# Mutating an antibody Fv against an orphan protein from Gammaproteobacteria

The target is an orphan protein from Gammaproteobacteria, or possibly one domain of it: MNNIELSESGNKLAEEIDRLACDYHIKSDQHEILKWEASILWAKSKDLIEDCGLLETLKDSTLLSKWGSYLVKEIPEVAIKVEEFHQHYNRIKSR

The starting Fv, with its heavy and light chains each numbered sequentially: VH: QVQLQESGPGLVKPSETLSLTCTVSGGSISSYYWTWIRQPPGKGLEWIGYIYSREDTSYNPSLKSRVTISVDTSKSQFSLKLSSVTAADTAVYYCATSLGGHPPSRHAMGVWGHGTTVTVSS VL: DIQMTQSPSSVSASVGDRVTITCRASQGFWFKLAWYQQKPGKAPKLLIYAADILQSGVPSRFSGSGSGTDFTLTISSLQPEDFATYYCQQSSNGIYTFGQGTKVEIK

All structures and binding effects here are computed predictions, not measurements.

## 1. Is light W30Y + light D52R harmful or helpful?

Harmful, the prediction suggests, so the starting design remains the parent. In CDR-L1, light Trp30 lies against the target's Ile33, Trp67, Tyr70 and Glu74, hydrogen-bonding to the last; tyrosine keeps only Tyr70. In CDR-L2, light Asp52 trades its salt bridge with target Lys66 for an arginine resting on Trp67. The pose shifts, and CDR-H3 loses contacts with target Leu63 and Trp67. Charge reversal beside a lysine is a plausible cause, but the mutations are not separated.

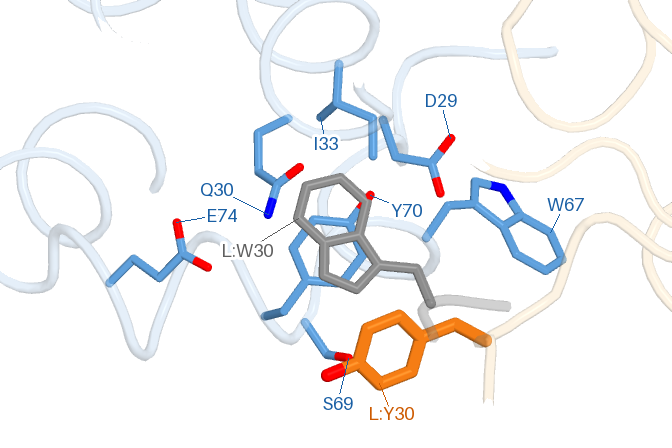
Light W30Y near target Ile33, Trp67, Tyr70 and Glu74, with the old side chain gray, the new one orange and target residues blue. Dashes in these pictures mark polar contacts in a single prediction; the text counts only contacts that most of the models share.

## 2. Does heavy P104I + light S92N make a better binder?

No, a far worse one is predicted. In the parent, heavy Pro104 in CDR-H3 sits against the target's Leu63 and Trp67, while light Ser92 in CDR-L3 hydrogen-bonds to its Asp29. The candidate has no reliable pose, so its contacts cannot be read and neither mutation can be singled out.

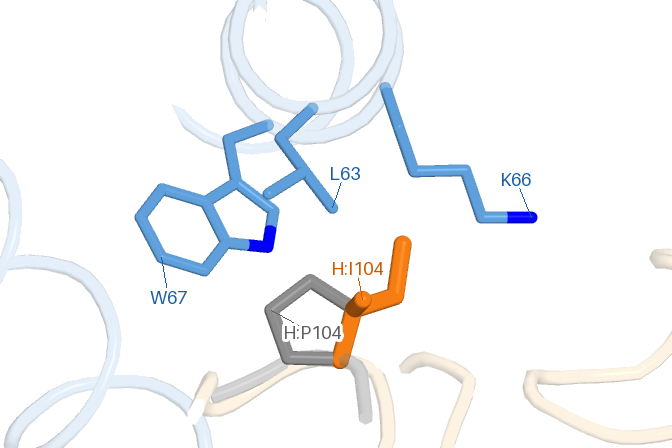
Heavy P104I with target Leu63, Lys66 and Trp67.

## 3. Would heavy Y50H + light K32R likely compromise the hold on the target?

Yes, severely, according to the prediction. Heavy Tyr50 in CDR-H2 only grazes target Lys27, whereas light Lys32 in CDR-L1 forms salt bridges with target Asp29 and Glu32. Arginine keeps the charge, but its broader tip might fit poorly there. That is a guess, since two residues change and the complex cannot be placed with confidence.

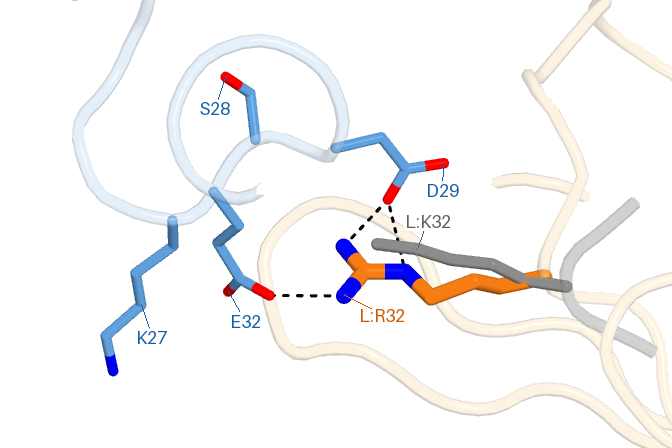
Light K32R with target Lys27, Ser28, Asp29 and Glu32.

## 4. Does heavy H102P help or harm?

Neither, apparently, in the model. Heavy His102 in CDR-H3 contacts the target's Trp36, Thr57 and Leu63 and hydrogen-bonds to the Thr57 backbone. Proline gives up Thr57 but keeps both hydrophobic neighbors, suggesting that the hydrogen bond is dispensable. The parent stands.

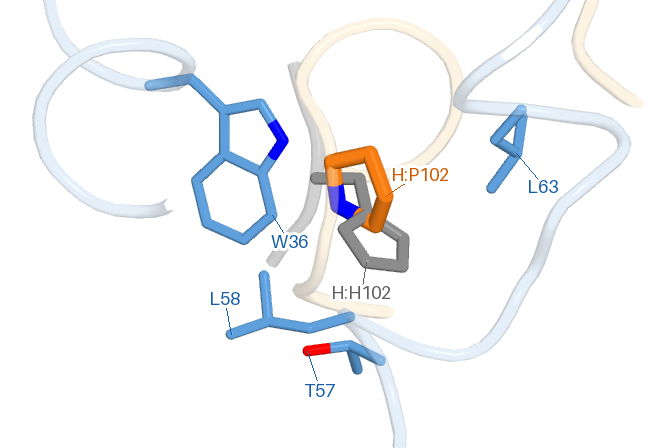
Heavy H102P among target Trp36, Thr57, Leu58 and Leu63.

## 5. Does light W30H make this a better binder?

No, predicted binding is about the same. The smaller ring loses the target's Ile33, Trp67 and Glu74, keeps Tyr70 and picks up Lys73. Light Ala50 also gains a backbone hydrogen bond to target Lys66. Tryptophan's broad coverage therefore seems replaceable, which casts some suspicion on light D52R in candidate 1. Histidine is not adopted.

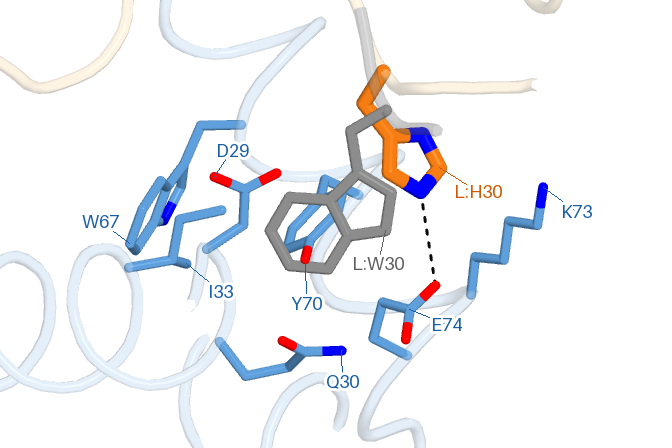
Light W30H near target Ile33, Trp67, Tyr70, Lys73 and Glu74.

## 6. Would heavy D56S likely weaken the grip?

Unlikely; the computed grip hardly changes. Heavy Asp56 in CDR-H2 forms a salt bridge with Lys27 on a target loop, and serine only brushes that lysine. Salt bridges can be worth little when water competes for both charges, which may apply here. The parent keeps its aspartate.

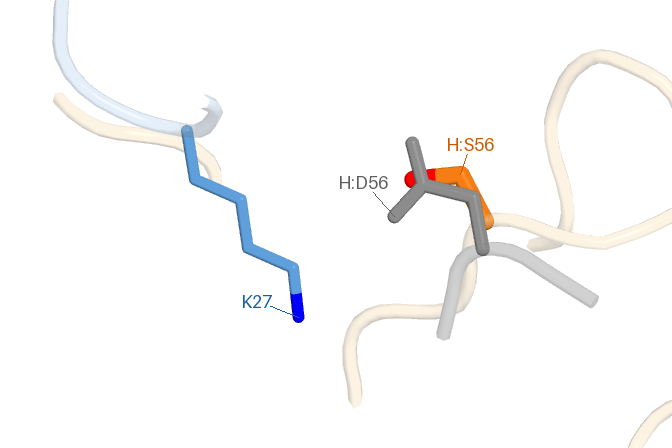
Heavy D56S beside target Lys27.

## 7. Is heavy T57A harmful or helpful?

Neither, by prediction. Heavy Thr57, also in CDR-H2, hydrogen-bonds to target Lys27 through its backbone. Alanine preserves that bond, so the side chain seems to add little. The starting design is still the parent.

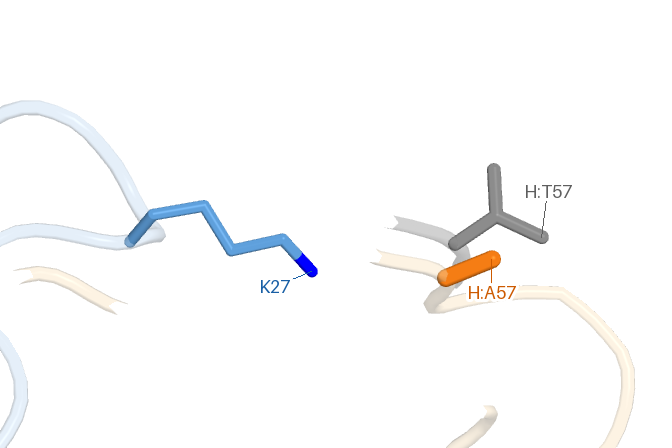
Heavy T57A beside target Lys27.

## 8. Does heavy P104F + light W30E make a better binder?

Yes, it is predicted to, and this candidate becomes the parent. Heavy Phe104 keeps proline's contacts with target Leu63 and Trp67 and extends to Lys66 and Tyr70. A large aromatic ring plausibly suits this helical face, with its own rings and long aliphatic side chains. Light Glu30 retains only Tyr70 of tryptophan's partners, while heavy His102 exchanges target Thr57 for Trp67. The wider packing points toward phenylalanine, though neither mutation is tested alone.

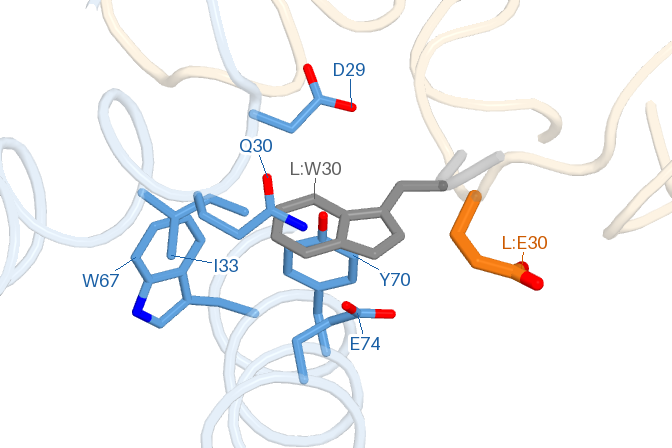
Light W30E near target Ile33, Trp67, Tyr70 and Glu74.

## 9. Would light K32I likely compromise the hold?

Yes, the modelled hold is far weaker, and the mutation is dropped. Isoleucine cannot replace lysine's salt bridges with target Asp29 and Glu32, and it makes no lasting contact. Light Phe29 gains contacts with target Asp29, Ile33 and Tyr70, while light Glu30 loses Tyr70. The new packing apparently cannot make up for removing a positive charge between two carboxylates.

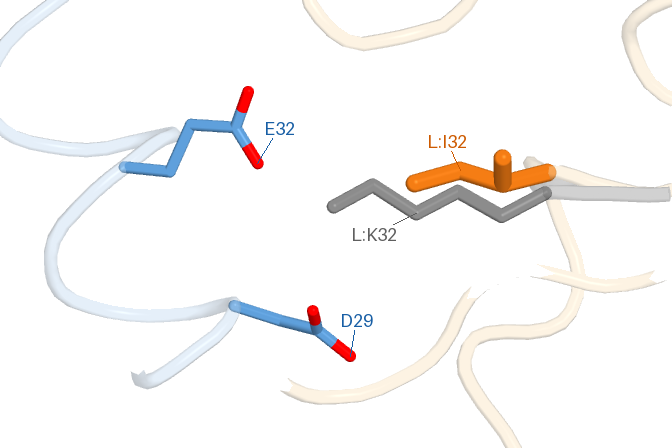
Light K32I with target Asp29 and Glu32.

## 10. Is heavy G101E a help or a harm?

A help, in the prediction, and it is carried forward. Heavy Gly101 in CDR-H3 scarcely reaches the target's Trp36 and Thr57, whereas glutamate has a side chain to lay against Thr57. No salt bridge appears, so the benefit may come from that packing or from a less flexible loop.

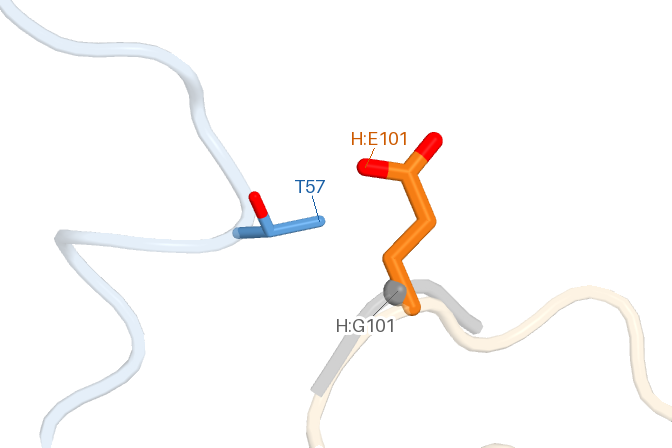
Heavy G101E beside target Thr57.

## 11. Does heavy H102M make this binder better?

No, it is expected to be much worse, so histidine stays. In this parent, heavy His102 touches target Trp36, Leu63 and Trp67; methionine keeps only the first two. Proline was tolerated with those same two contacts in an earlier parent, so contacts alone do not explain the drop. A compact ring may fit here better than a flexible chain.

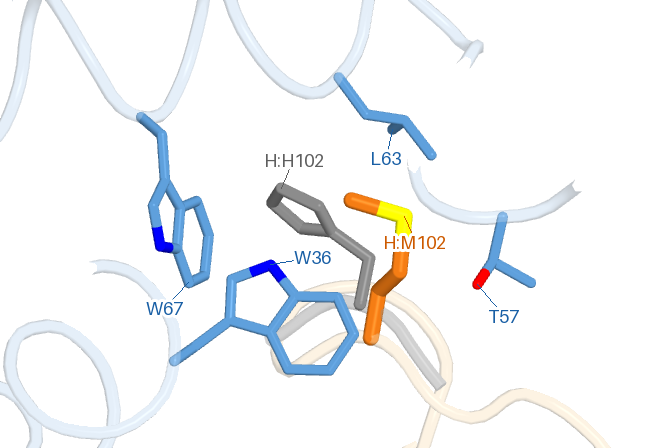
Heavy H102M among target Trp36, Thr57, Leu63 and Trp67.

## 12. Would light Y49W likely loosen the hold?

Unlikely; the hold is predicted to tighten, making this candidate the parent. Light Tyr49, a framework residue just before CDR-L2, has no consistent target contact. The larger tryptophan reaches target Leu63, probably covering more of the hydrophobic patch that CDR-H3 already uses. Light Asn93 also gains packing against target Asp29.

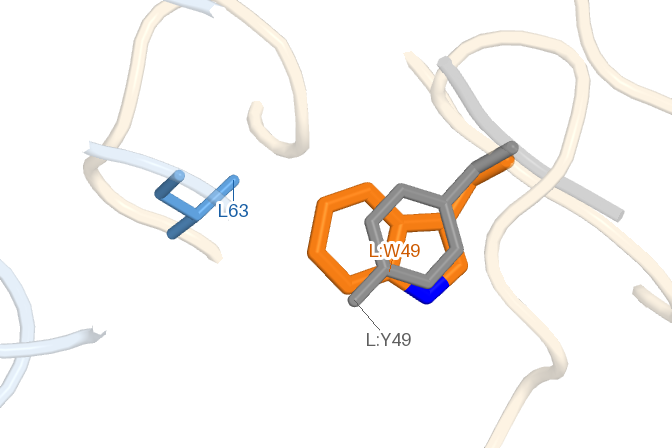
Light Y49W beside target Leu63.

## 13. Is heavy Y50D + light N93Q harmful or helpful?

Neither, as far as the model can tell, and the parent stands. Aspartate at heavy 50 loses tyrosine's faint contact with target Lys27. In CDR-L3, light Gln93 keeps asparagine's backbone-mediated hydrogen bonds with target Asp29 and adds another hydrogen bond, but leaves Ser28. Elsewhere, heavy Ser58 gains a hydrogen bond to target Lys27, and heavy Phe104 loses Leu63. These gains and losses may cancel.

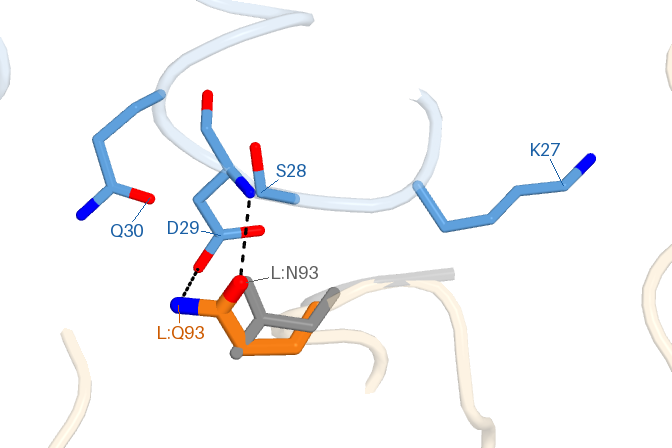
Light N93Q with target Lys27, Ser28, Asp29 and Gln30.

## 14. Does light S92N make a better binder?

No, its predicted binding is much the same, so serine stays. By now light Ser92 only skims target Asp29, as does asparagine; light Glu30 loses its contact with target Tyr70. This tolerance suggests that heavy P104I was the trouble in candidate 2, although that parent differed and its serine still made a hydrogen bond.

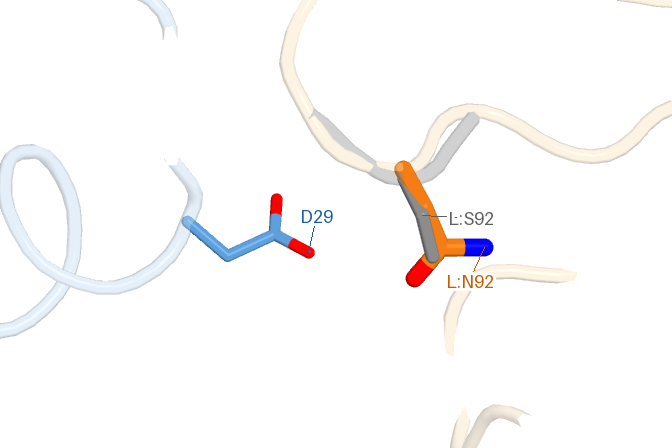
Light S92N beside target Asp29.

## 15. Would light S91K likely compromise the hold?

Yes, a large loss is predicted, and the mutation is discarded. Light Ser91 in CDR-L3 is in marginal contact with target Asp29, while lysine forms a salt bridge with target Glu32. However, heavy His107 loses its hydrogen bond to that glutamate, light Asn93 loses packing on target Asp29, and light Glu30 loses target Lys73. With heavy Arg106 and light Lys32 already pairing with Glu32, another long cation probably crowds the site.

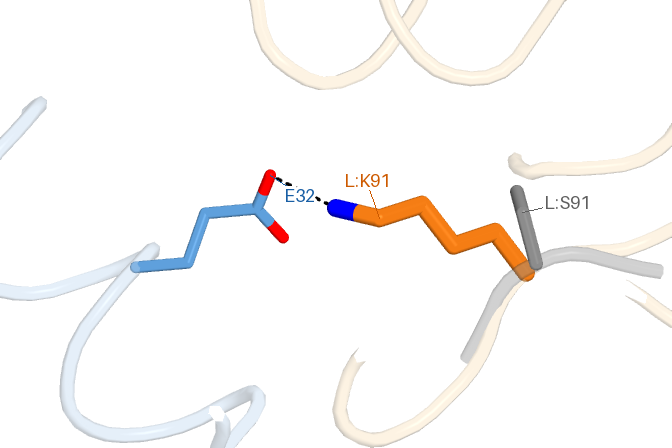
Light S91K beside target Glu32.

## Which design comes out best?

Candidate 12 does, carrying heavy G101E + heavy P104F + light W30E + light Y49W. It is predicted to bind far better than the starting design, with a confidently modelled interface.

Its sequence: VH: QVQLQESGPGLVKPSETLSLTCTVSGGSISSYYWTWIRQPPGKGLEWIGYIYSREDTSYNPSLKSRVTISVDTSKSQFSLKLSSVTAADTAVYYCATSLGEHPFSRHAMGVWGHGTTVTVSS VL: DIQMTQSPSSVSASVGDRVTITCRASQGFEFKLAWYQQKPGKAPKLLIWAADILQSGVPSRFSGSGSGTDFTLTISSLQPEDFATYYCQQSSNGIYTFGQGTKVEIK

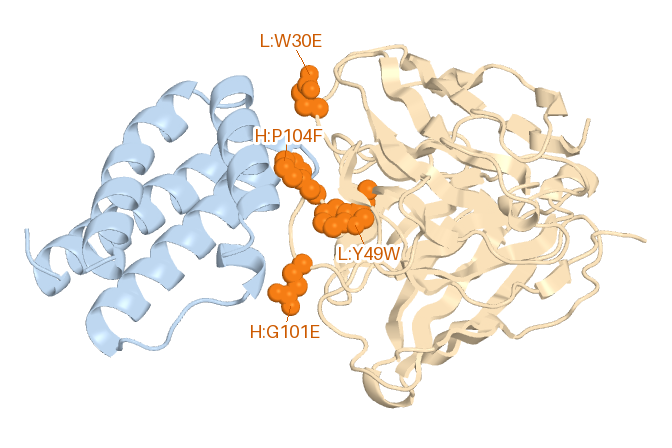
The final complex, with the target pale blue, the binder pale orange and side chains that differ from the start as orange spheres.

## What does this target want from a binder?

The predictions favor rings against the target's helical surface of Trp36, Leu63, Trp67 and Tyr70. Heavy His102, Pro103 and Phe104 cover it, with light Phe31 and Trp49 alongside. Glutamate is favored over glycine at heavy 101, although its Thr57 contact is not evident in the final model.

They also favor matched charges. Light Lys32 pairs with target Asp29 and Glu32, and heavy Arg106 and His107 also engage Glu32. Light Asp52 meets target Lys66, and in the final model light Glu30 forms a salt bridge with target Lys73. Light Asn93 and Gly94 hold the target's Lys27 to Asp29 stretch through hydrogen bonds involving the backbone. Heavy 56 and 57 and light 30 and 92 appear more forgiving.

The predictions argue against isoleucine at light 32, lysine at light 91 and methionine at heavy 102. Heavy P104I, light K32R and light D52R are also suspect, though each is seen only alongside a second mutation.